# Designing a minibinder against a phage associated protein

The target is a phage associated protein from bacteria.

Target sequence: MMIKNLKLENSVATGNIELSCKNRIEYVDIIFDDESNNIENVLKIQPIIHKVEKFFKDFDIDKLLLMIAKEVNEACYEQSDYQPKESDNIKLADNLQIVNIYAYLTDMVITFYSPLFLPDMNISCQIIYRNKEVENLEIYDK

Starting binder sequence: MLNFRIRRNRRGKPKHSEAELDDGTPIRAVFLPPDDEDPDTMRILLFDEDGNLLEERRRRIFPP

Predicted complex (target, then binder):
């Protein structure tokens, strides 16, 4: 996996990451942002690039999509009598798209979208590189 | 249409979710899967804290 097309515009570094999942290649926008938007050159983001590339090299993207799908279905159906089945998680994971990634030194925020099951909403979460945990998952109207 | 969000608590035990309108008003969001009588439609029901129905959103879905 490789981050490509690095550029610095308006003190924000951006690029694309090639992700291989379900036998297809997706090109996902990645933004390197330090809350202050004060990145002066791309050499300052090399440690972040290393963390992101290592994470996706070491962690199966299809497994990540299934983890997110399970969390989303649990959250959506928490207040109903319906208990989501593994087949529901697989169907949702099959339809999830990665919209973009905001990458930081210790974590990244990934936004997902499901056009078939949640067409009006986005899904975001925090992924911590060290322990591969999903945190702060939100499902919200666009 | 009322815009809302669902936030899940930290990973741990047990996880649970909180929902609110964009203005911060707490709500309960109930997602209902398609049933046999309407297999292509999911419903989302938004209730206020007192249990009053604020909105019913119907969404056509097309399973793969």
């Amino acid at each position: 996996m490789m981050i490509k097309n690095l550029k610095l515009e308006n003190s924000v570094a951006t690029g694309n990451i090639e992700l291989s999942c379900k036998n297809r290649i997706e090109y996902v926008d990645i933004i390197f942002d330090d809350e202050s938007n004060n990145i002066e050159n791309v050499l300052k983001i090399q440690p972040i690039i290393h963390k992101v590339e290592k994470f996706f090299k070491d962690f199966d993207i299809d497994k990540l999509l299934l983890m997110i799908a399970k969390e989303v279905n649990e959250a959506c159906y928490e207040q109903s009598d319906y208990q989501p089945k593994e087949s529901d998680n697989i169907k949702l994971a099959d339809n999830l798209q990665i919209v973009n990634i905001y990458a930081y030194l210790t974590d990244m925020v990934i936004t997902f979208y499901s056009p078939l099951f949640l067409p009006d909403m986005n899904i975001s979460c925090q992924i911590i590189y060290r322990n591969k945990e999903v945190e702060n998952l939100e499902i919200y109207d666009k | 249409m009322l815009n809302f969000r669902i936030r899940r608590n930290r990973r741990g035990k047990p996880k649970h979710s909180e929902a609110e309108l964009d203005d911060g008003t707490p709500i309960r969001a109930v997602f209902l899967p398609p049933d046999d009588e309407d297999p292509d439609t999911m419903r989302i029901l938004l209730f206020d804290e007192d249990g009053n129905l604020l909105e019913e959103r119907r969404r056509r879905i097309f399973p793969p």

Every structure and every verdict on binding here comes from computation, not from experiment.

## The binder's N-terminal loop and fifth strand

The first mutant changes binder Asn3 to Arg. This loop asparagine rests against target Asp141. With the starting design as the baseline, the substitution raises predicted affinity. Arg3 keeps the contact and adds hydrogen bonds to the backbone of target Asp141 and Lys142, probably thanks to its longer reach, while binder Ile61 gains contact with target Leu116. This mutant becomes the baseline.

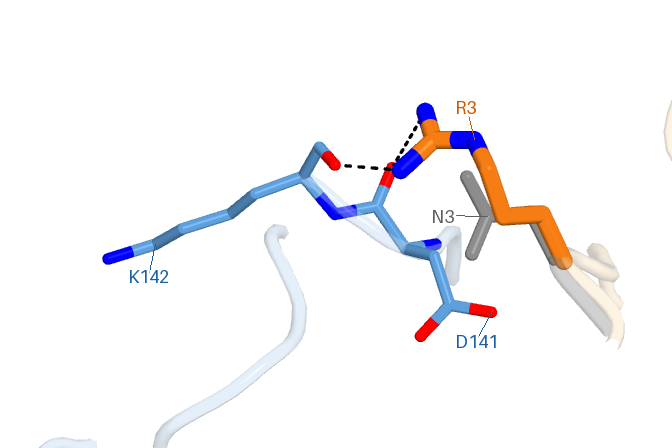
Binder Asn3 to Arg, with the old side chain in gray, the new one in orange, and target Asp141 and Lys142 in blue. The close-ups each come from a single predicted structure, whose polar contacts are dashed; the text counts only contacts that most of the models share.

Binder Glu56 to Asp shortens a fifth-strand residue that has no lasting contact with the target. The mutant is predicted to perform on par with the baseline. Asp56 finds no steady partner either, which likely explains the indifference, and Glu56 stays.

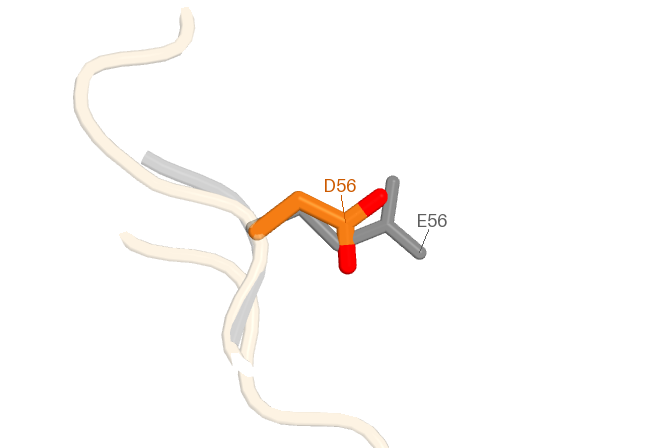
Binder Glu56 to Asp, with no target residue near enough to be drawn.

## The paired strands and the neighboring helix

Three substitutions come together in the binder's first strand: Phe4 to Tyr, Ile6 to Tyr and Arg7 to Lys. Phe4 lies against target Met121 and hydrogen-bonds through its backbone to Asp141, Ile6 pairs with the backbone of target Ile139, and Arg7 forms a salt bridge with target Glu138. The computed outcome is strongly negative for binding. The mutant cannot be placed reliably on the target, so there are no contacts to show which substitution is responsible.

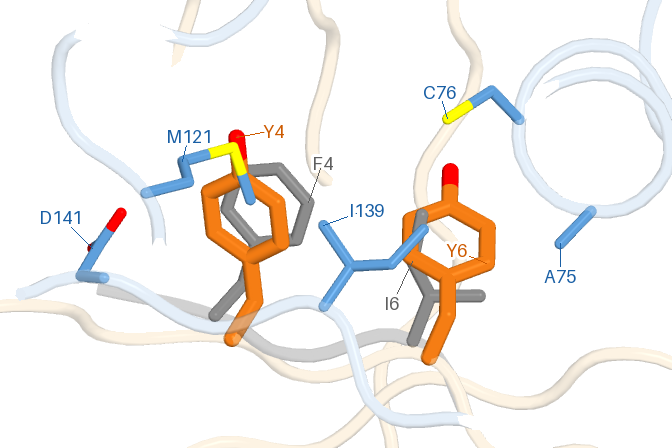
Binder Phe4 to Tyr and Ile6 to Tyr, with target Ala75, Cys76, Met121, Ile139 and Asp141.

The next mutant combines binder Phe4 to Ile, Arg8 to Lys and His16 to Leu. Phe4 sits on target Met121, and second-strand His16 grazes target Glu78. Arg8 pairs with the backbone of target Leu137 and forms salt bridges with Glu71, Glu74 and Glu78 on the target's helix. Together the substitutions sharply lower predicted affinity. Ile4 and Leu16 keep their predecessors' contacts, but Lys8 misses Glu78. Binder Arg3 also loses its packing against target Asp141, and binder Arg7 its salt bridge to target Glu138. These scattered losses may add up, though no single substitution can be blamed.

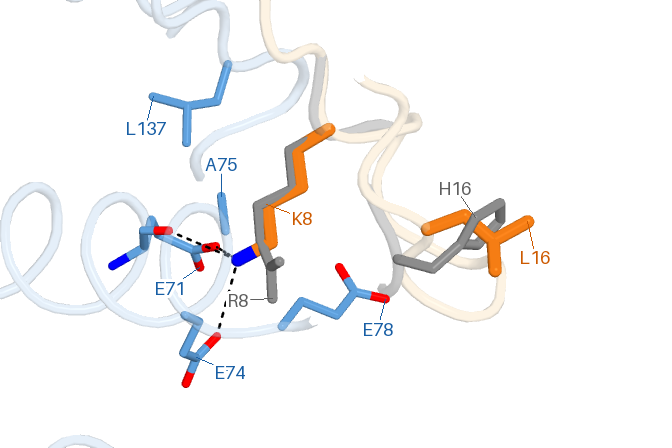
Binder Arg8 to Lys and His16 to Leu, with target Glu71, Glu74, Glu78 and Leu137.

Binder Arg3 to Asn is now paired with His16 to Pro and Ser17 to Val. Arg3 bonds to the target backbone at Asp141 and Lys142, His16 brushes target Glu78, and Ser17 touches target Ala75 and hydrogen-bonds to Glu78. In the model, this mutant performs worse than the baseline. Asn3 gives up the arginine's hydrogen bonds, and Val17, lacking a hydroxyl, bonds to Glu78 only through its backbone. Binder Arg8 and Lys15 lose salt bridges to target Glu78 and Glu71, respectively. The lost polar contacts plausibly outweigh a new backbone bond between binder Arg10 and target Glu135.

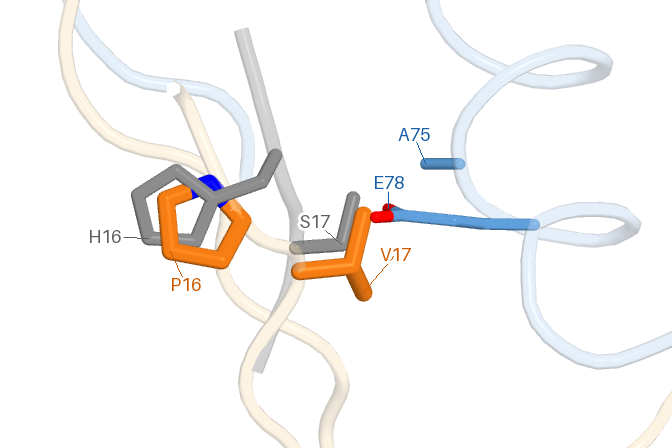
Binder Ser17 to Val and His16 to Pro, with target Ala75 and Glu78.

Binder Ile6 to Phe alters a residue whose only steady contact is its backbone pairing with target Ile139. Computed binding falls far below the baseline. Phe6 keeps that pairing and adds packing against target Ala75, Cys76 and Ile139. However, binder Arg8 and Lys15 lose their salt bridges to target Glu71, with Lys15 turning to Glu74, and binder Ser17 leaves Ala75. The ring probably crowds the helix, so that new contacts at one position come at its neighbors' expense.

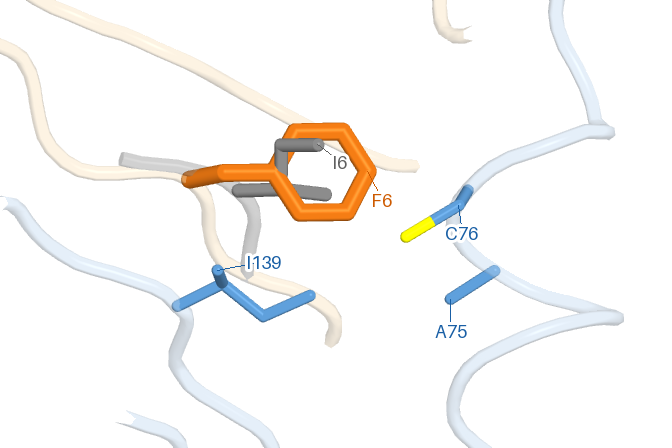
Binder Ile6 to Phe, with target Ala75, Cys76 and Ile139.

## The target's loops and C-terminal strand

Binder Arg28 to Tyr, Leu32 to Val and Pro63 to Leu are made together. In the third strand, Arg28 leans on target Gln79 and Leu32 skims target Tyr77 and Ser80, while loop residue Pro63 just reaches target Leu116. The substitutions keep predicted affinity at baseline and are not carried forward. Tyr28 and Val32 make less contact than before, Leu63 meets target Phe117, and binder Ile61 leaves Leu116. Small gains and losses may cancel here.

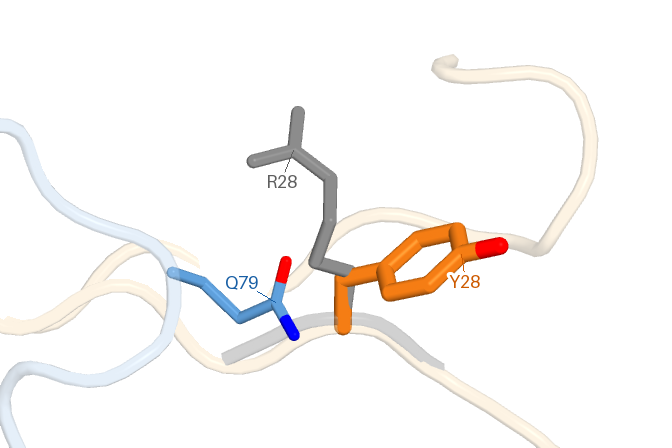
Binder Arg28 to Tyr, with target Gln79.

Binder Phe4 to Tyr, made alone, adds a hydroxyl to the ring that rests on target Met121. The mutant is expected to bind less well than the baseline. Tyr4 keeps both the Met121 packing and the backbone bonds to target Asp141, so the contacts do not explain the decline. One possibility is that a polar group is costly in this nonpolar spot.

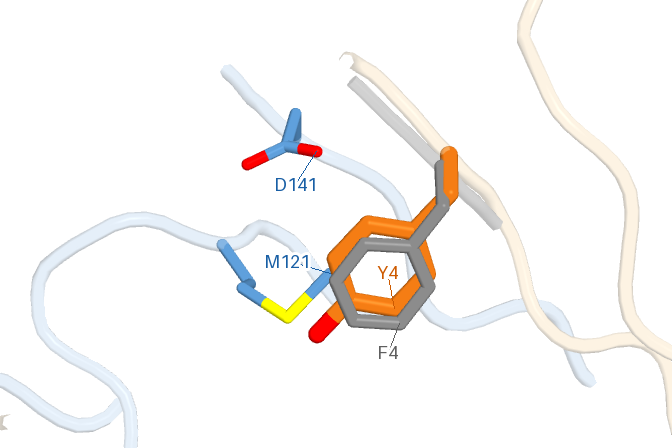
Binder Phe4 to Tyr, with target Met121 and Asp141.

Another mutant carries binder Arg8 to Lys, Phe31 to Asn and Arg59 to Trp. Arg8 engages the glutamates of the target's helix, third-strand Phe31 lies against target Cys76 and Tyr77, and fifth-strand Arg59 forms a salt bridge with target Asp120. Relative to the baseline, the computed effect on binding is negative. Lys8 again misses target Glu78, while Asn31 retains the packing and adds a backbone bond to Cys76. Trp59 trades Asp120 for target Leu116, Phe117 and Pro119, and binder Met42 replaces Ile61 against Phe117. Losing the Asp120 salt bridge or the Phe31 ring could matter, but the effects cannot be separated.

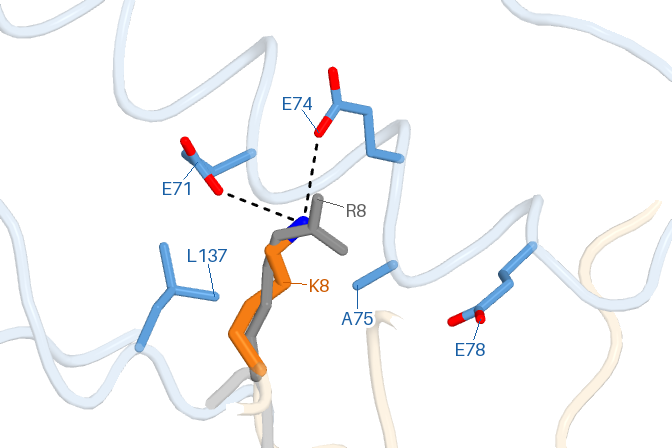
Binder Arg8 to Lys, with target Glu71, Glu74, Ala75, Glu78 and Leu137.

Next come binder Arg3 to His, Arg5 to Tyr and Phe62 to Met. Arg3 bonds to the backbone of target Asp141 and Lys142, first-strand Arg5 forms a salt bridge with target Glu138 and rests on Tyr140, and loop residue Phe62 grazes target Leu116. The combination lowers modelled affinity. His3 and Tyr5 preserve the packing but lose the hydrogen bonds and the salt bridge, and Met62 remains marginal. Packing alone seems a poor replacement for the polar contacts of these arginines.

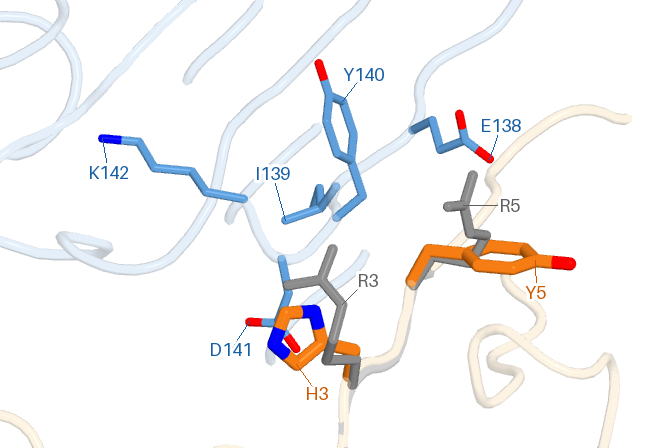
Binder Arg5 to Tyr and Arg3 to His, with the target segment from Glu138 to Lys142.

Binder Lys15 to Pro, Met42 to Arg and Ile61 to Ala alter two loops and the fourth strand. Lys15 forms a salt bridge with target Glu71, Met42 lightly touches target Tyr77 and Phe117, and Ile61 sits against target Leu116 and Phe117. The mutant is predicted to outperform the baseline. Arg42 hydrogen-bonds to the Leu116 backbone, Ala61 keeps only Leu116, and Pro15 has no steady contact, but binder Arg10 takes over the Glu71 salt bridge. Binder Phe31 gains target Leu118 while losing its backbone bond to Ser80. A better fit along the Leu116 loop may be the reason, although no substitution earns the credit alone. All three join Arg3 in the new baseline.

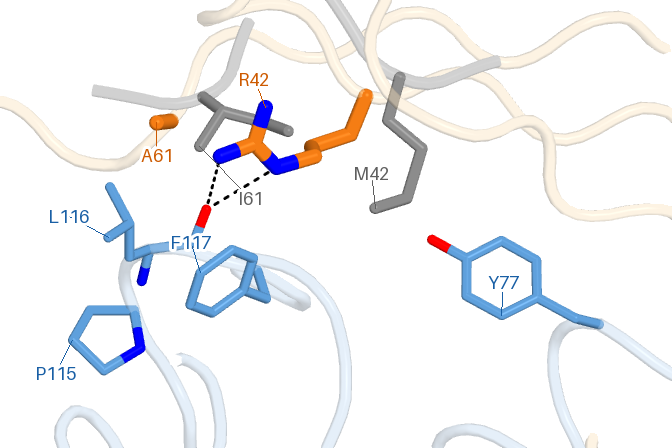
Binder Ile61 to Ala and Met42 to Arg, with target Tyr77, Pro115, Leu116 and Phe117.

## The acidic face of the helix

Binder Arg8 to Val replaces the side chain that forms salt bridges with target Glu71, Glu74 and Glu78 and lies against Leu137. The computed outcome is flat for binding, and Arg8 stays. Val8 loses the salt bridges but keeps the packing and backbone pairing with Leu137. Exposed salt bridges often yield little net benefit because water competes for the charges, and valine suits a strand. Binder Arg10, paired with Glu71 in this baseline, may also cushion the loss.

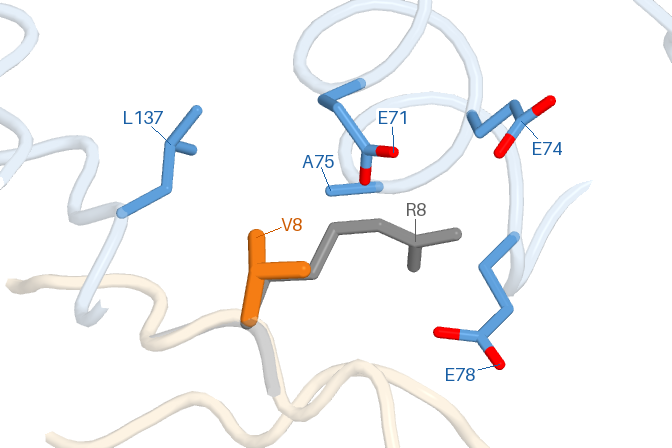
Binder Arg8 to Val, with target Glu71, Glu74, Ala75, Glu78 and Leu137.

Binder Arg8 to Glu is combined with Leu2 to Tyr and Ala29 to Leu. Arg8 faces the same glutamates, loop residue Leu2 brushes target Asp141, and third-strand Ala29 just reaches target Cys76 and Gln79. These substitutions greatly lower predicted affinity, and no dependable bound arrangement emerges. Repulsion between Glu8 and the acidic helix is a reasonable guess, since reversing a charge is harsher than removing it, but the larger residues at positions 2 and 29 could also contribute.

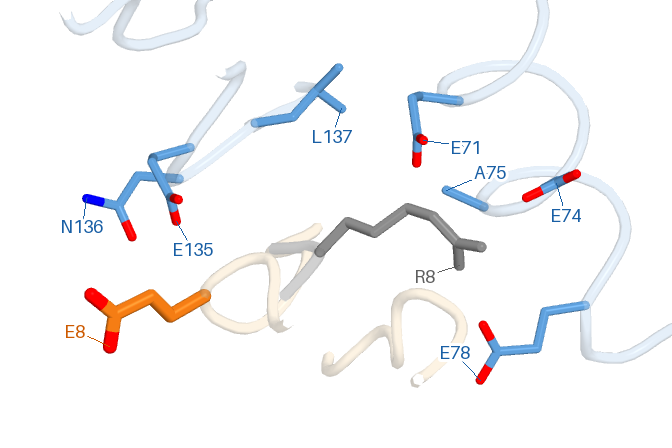
Binder Arg8 to Glu, laid onto the baseline's pose, with target Glu71, Glu74, Glu78, Glu135 and Leu137.

## The surface around target Met121 and Tyr77

Binder Phe4 to Ile, this time alone, replaces the ring on target Met121 with a branched aliphatic side chain. The mutant performs about as well as the baseline in the prediction, and Phe4 stays. Ile4 preserves the Met121 packing and the backbone bonds to target Asp141, suggesting that aromaticity is dispensable. The earlier decline with Ile4 may therefore reflect its companion substitutions, although the baseline has since changed.

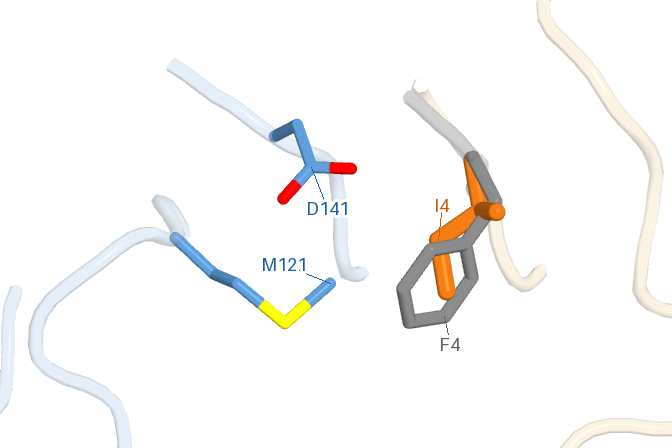
Binder Phe4 to Ile, with target Met121 and Asp141.

Binder Phe4 to His puts a different ring at the same contact with target Met121. Compared with the baseline, the computed result is negative for binding. His4 keeps the existing contacts and even adds a hydrogen bond to target Asp141, so contacts alone do not account for this. Taken with tyrosine and isoleucine, it suggests that position 4 prefers a fully nonpolar side chain, perhaps because polar groups must shed water here.

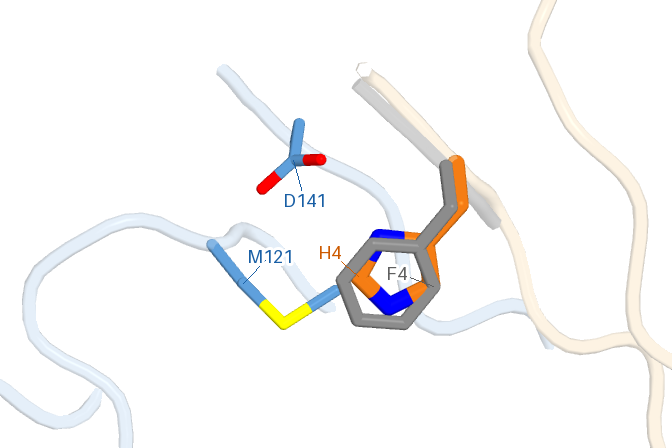
Binder Phe4 to His, with target Met121 and Asp141.

Binder Leu2 to His, Phe31 to Tyr and Pro33 to Phe come as a set. Leu2 grazes target Asp141, Phe31 nestles among target Cys76, Tyr77, Leu118 and Met121, and loop residue Pro33 lies against target Tyr77 and Tyr82. The set takes predicted affinity far below the baseline. The binder shifts on the target: Tyr31 bonds to the Cys76 backbone but packs only against Tyr77, and Phe33 moves to target Ser80. Binder Arg42 and Phe62 lose their hold on target Leu116 and Pro115, respectively. Added bulk or polarity probably disrupts this hydrophobic patch, though the individual contributions are unknown.

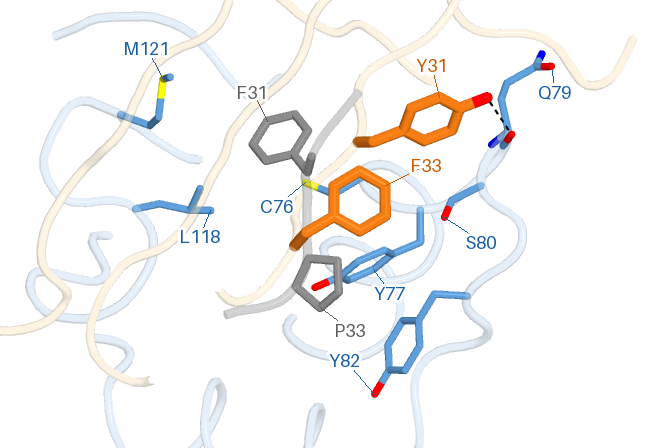
Binder Phe31 to Tyr and Pro33 to Phe, with target Cys76, Tyr77, Ser80, Tyr82, Leu118 and Met121.

## The whole interface

The best design carries Asn3 to Arg, Lys15 to Pro, Met42 to Arg and Ile61 to Ala. It is predicted to bind far better than the starting design, and its interface is modelled with confidence.

Final binder sequence: MLRFRIRRNRRGKPPHSEAELDDGTPIRAVFLPPDDEDPDTRRILLFDEDGNLLEERRRRAFPP

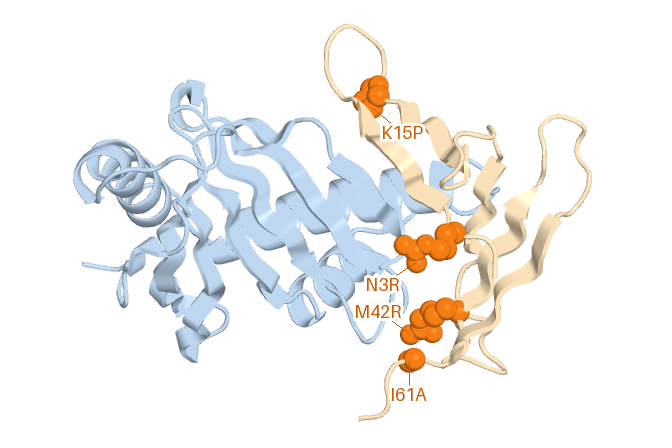
The final complex, with the target in pale blue, the binder in pale orange, and side chains that differ from the start as orange spheres.

The predictions favor a binder strand that pairs through positions 4, 6 and 8 with the backbone of target Asp141, Ile139 and Leu137. Position 4 suits a nonpolar side chain, Phe or Ile, and position 6 suits Ile over an aromatic ring. Arginine is favored at position 3, where it reaches the target's terminal backbone. Binder Arg5, Arg7 and Arg59 complement target Glu138 and Asp120, and binder Ser17 bonds to target Glu78, though support for these comes only from combined substitutions. Position 8 accepts Val as well as Arg in the final design.

Away from that strand, the predictions favor keeping binder Phe31 and Pro33 on the hydrophobic patch around target Tyr77, and adopting Pro15, Arg42 and Ala61 as a group. They argue against polar rings at position 4 and aromatic bulk at position 6. With less certainty, they also discourage a negative charge at position 8 and larger or more polar residues at positions 31 and 33.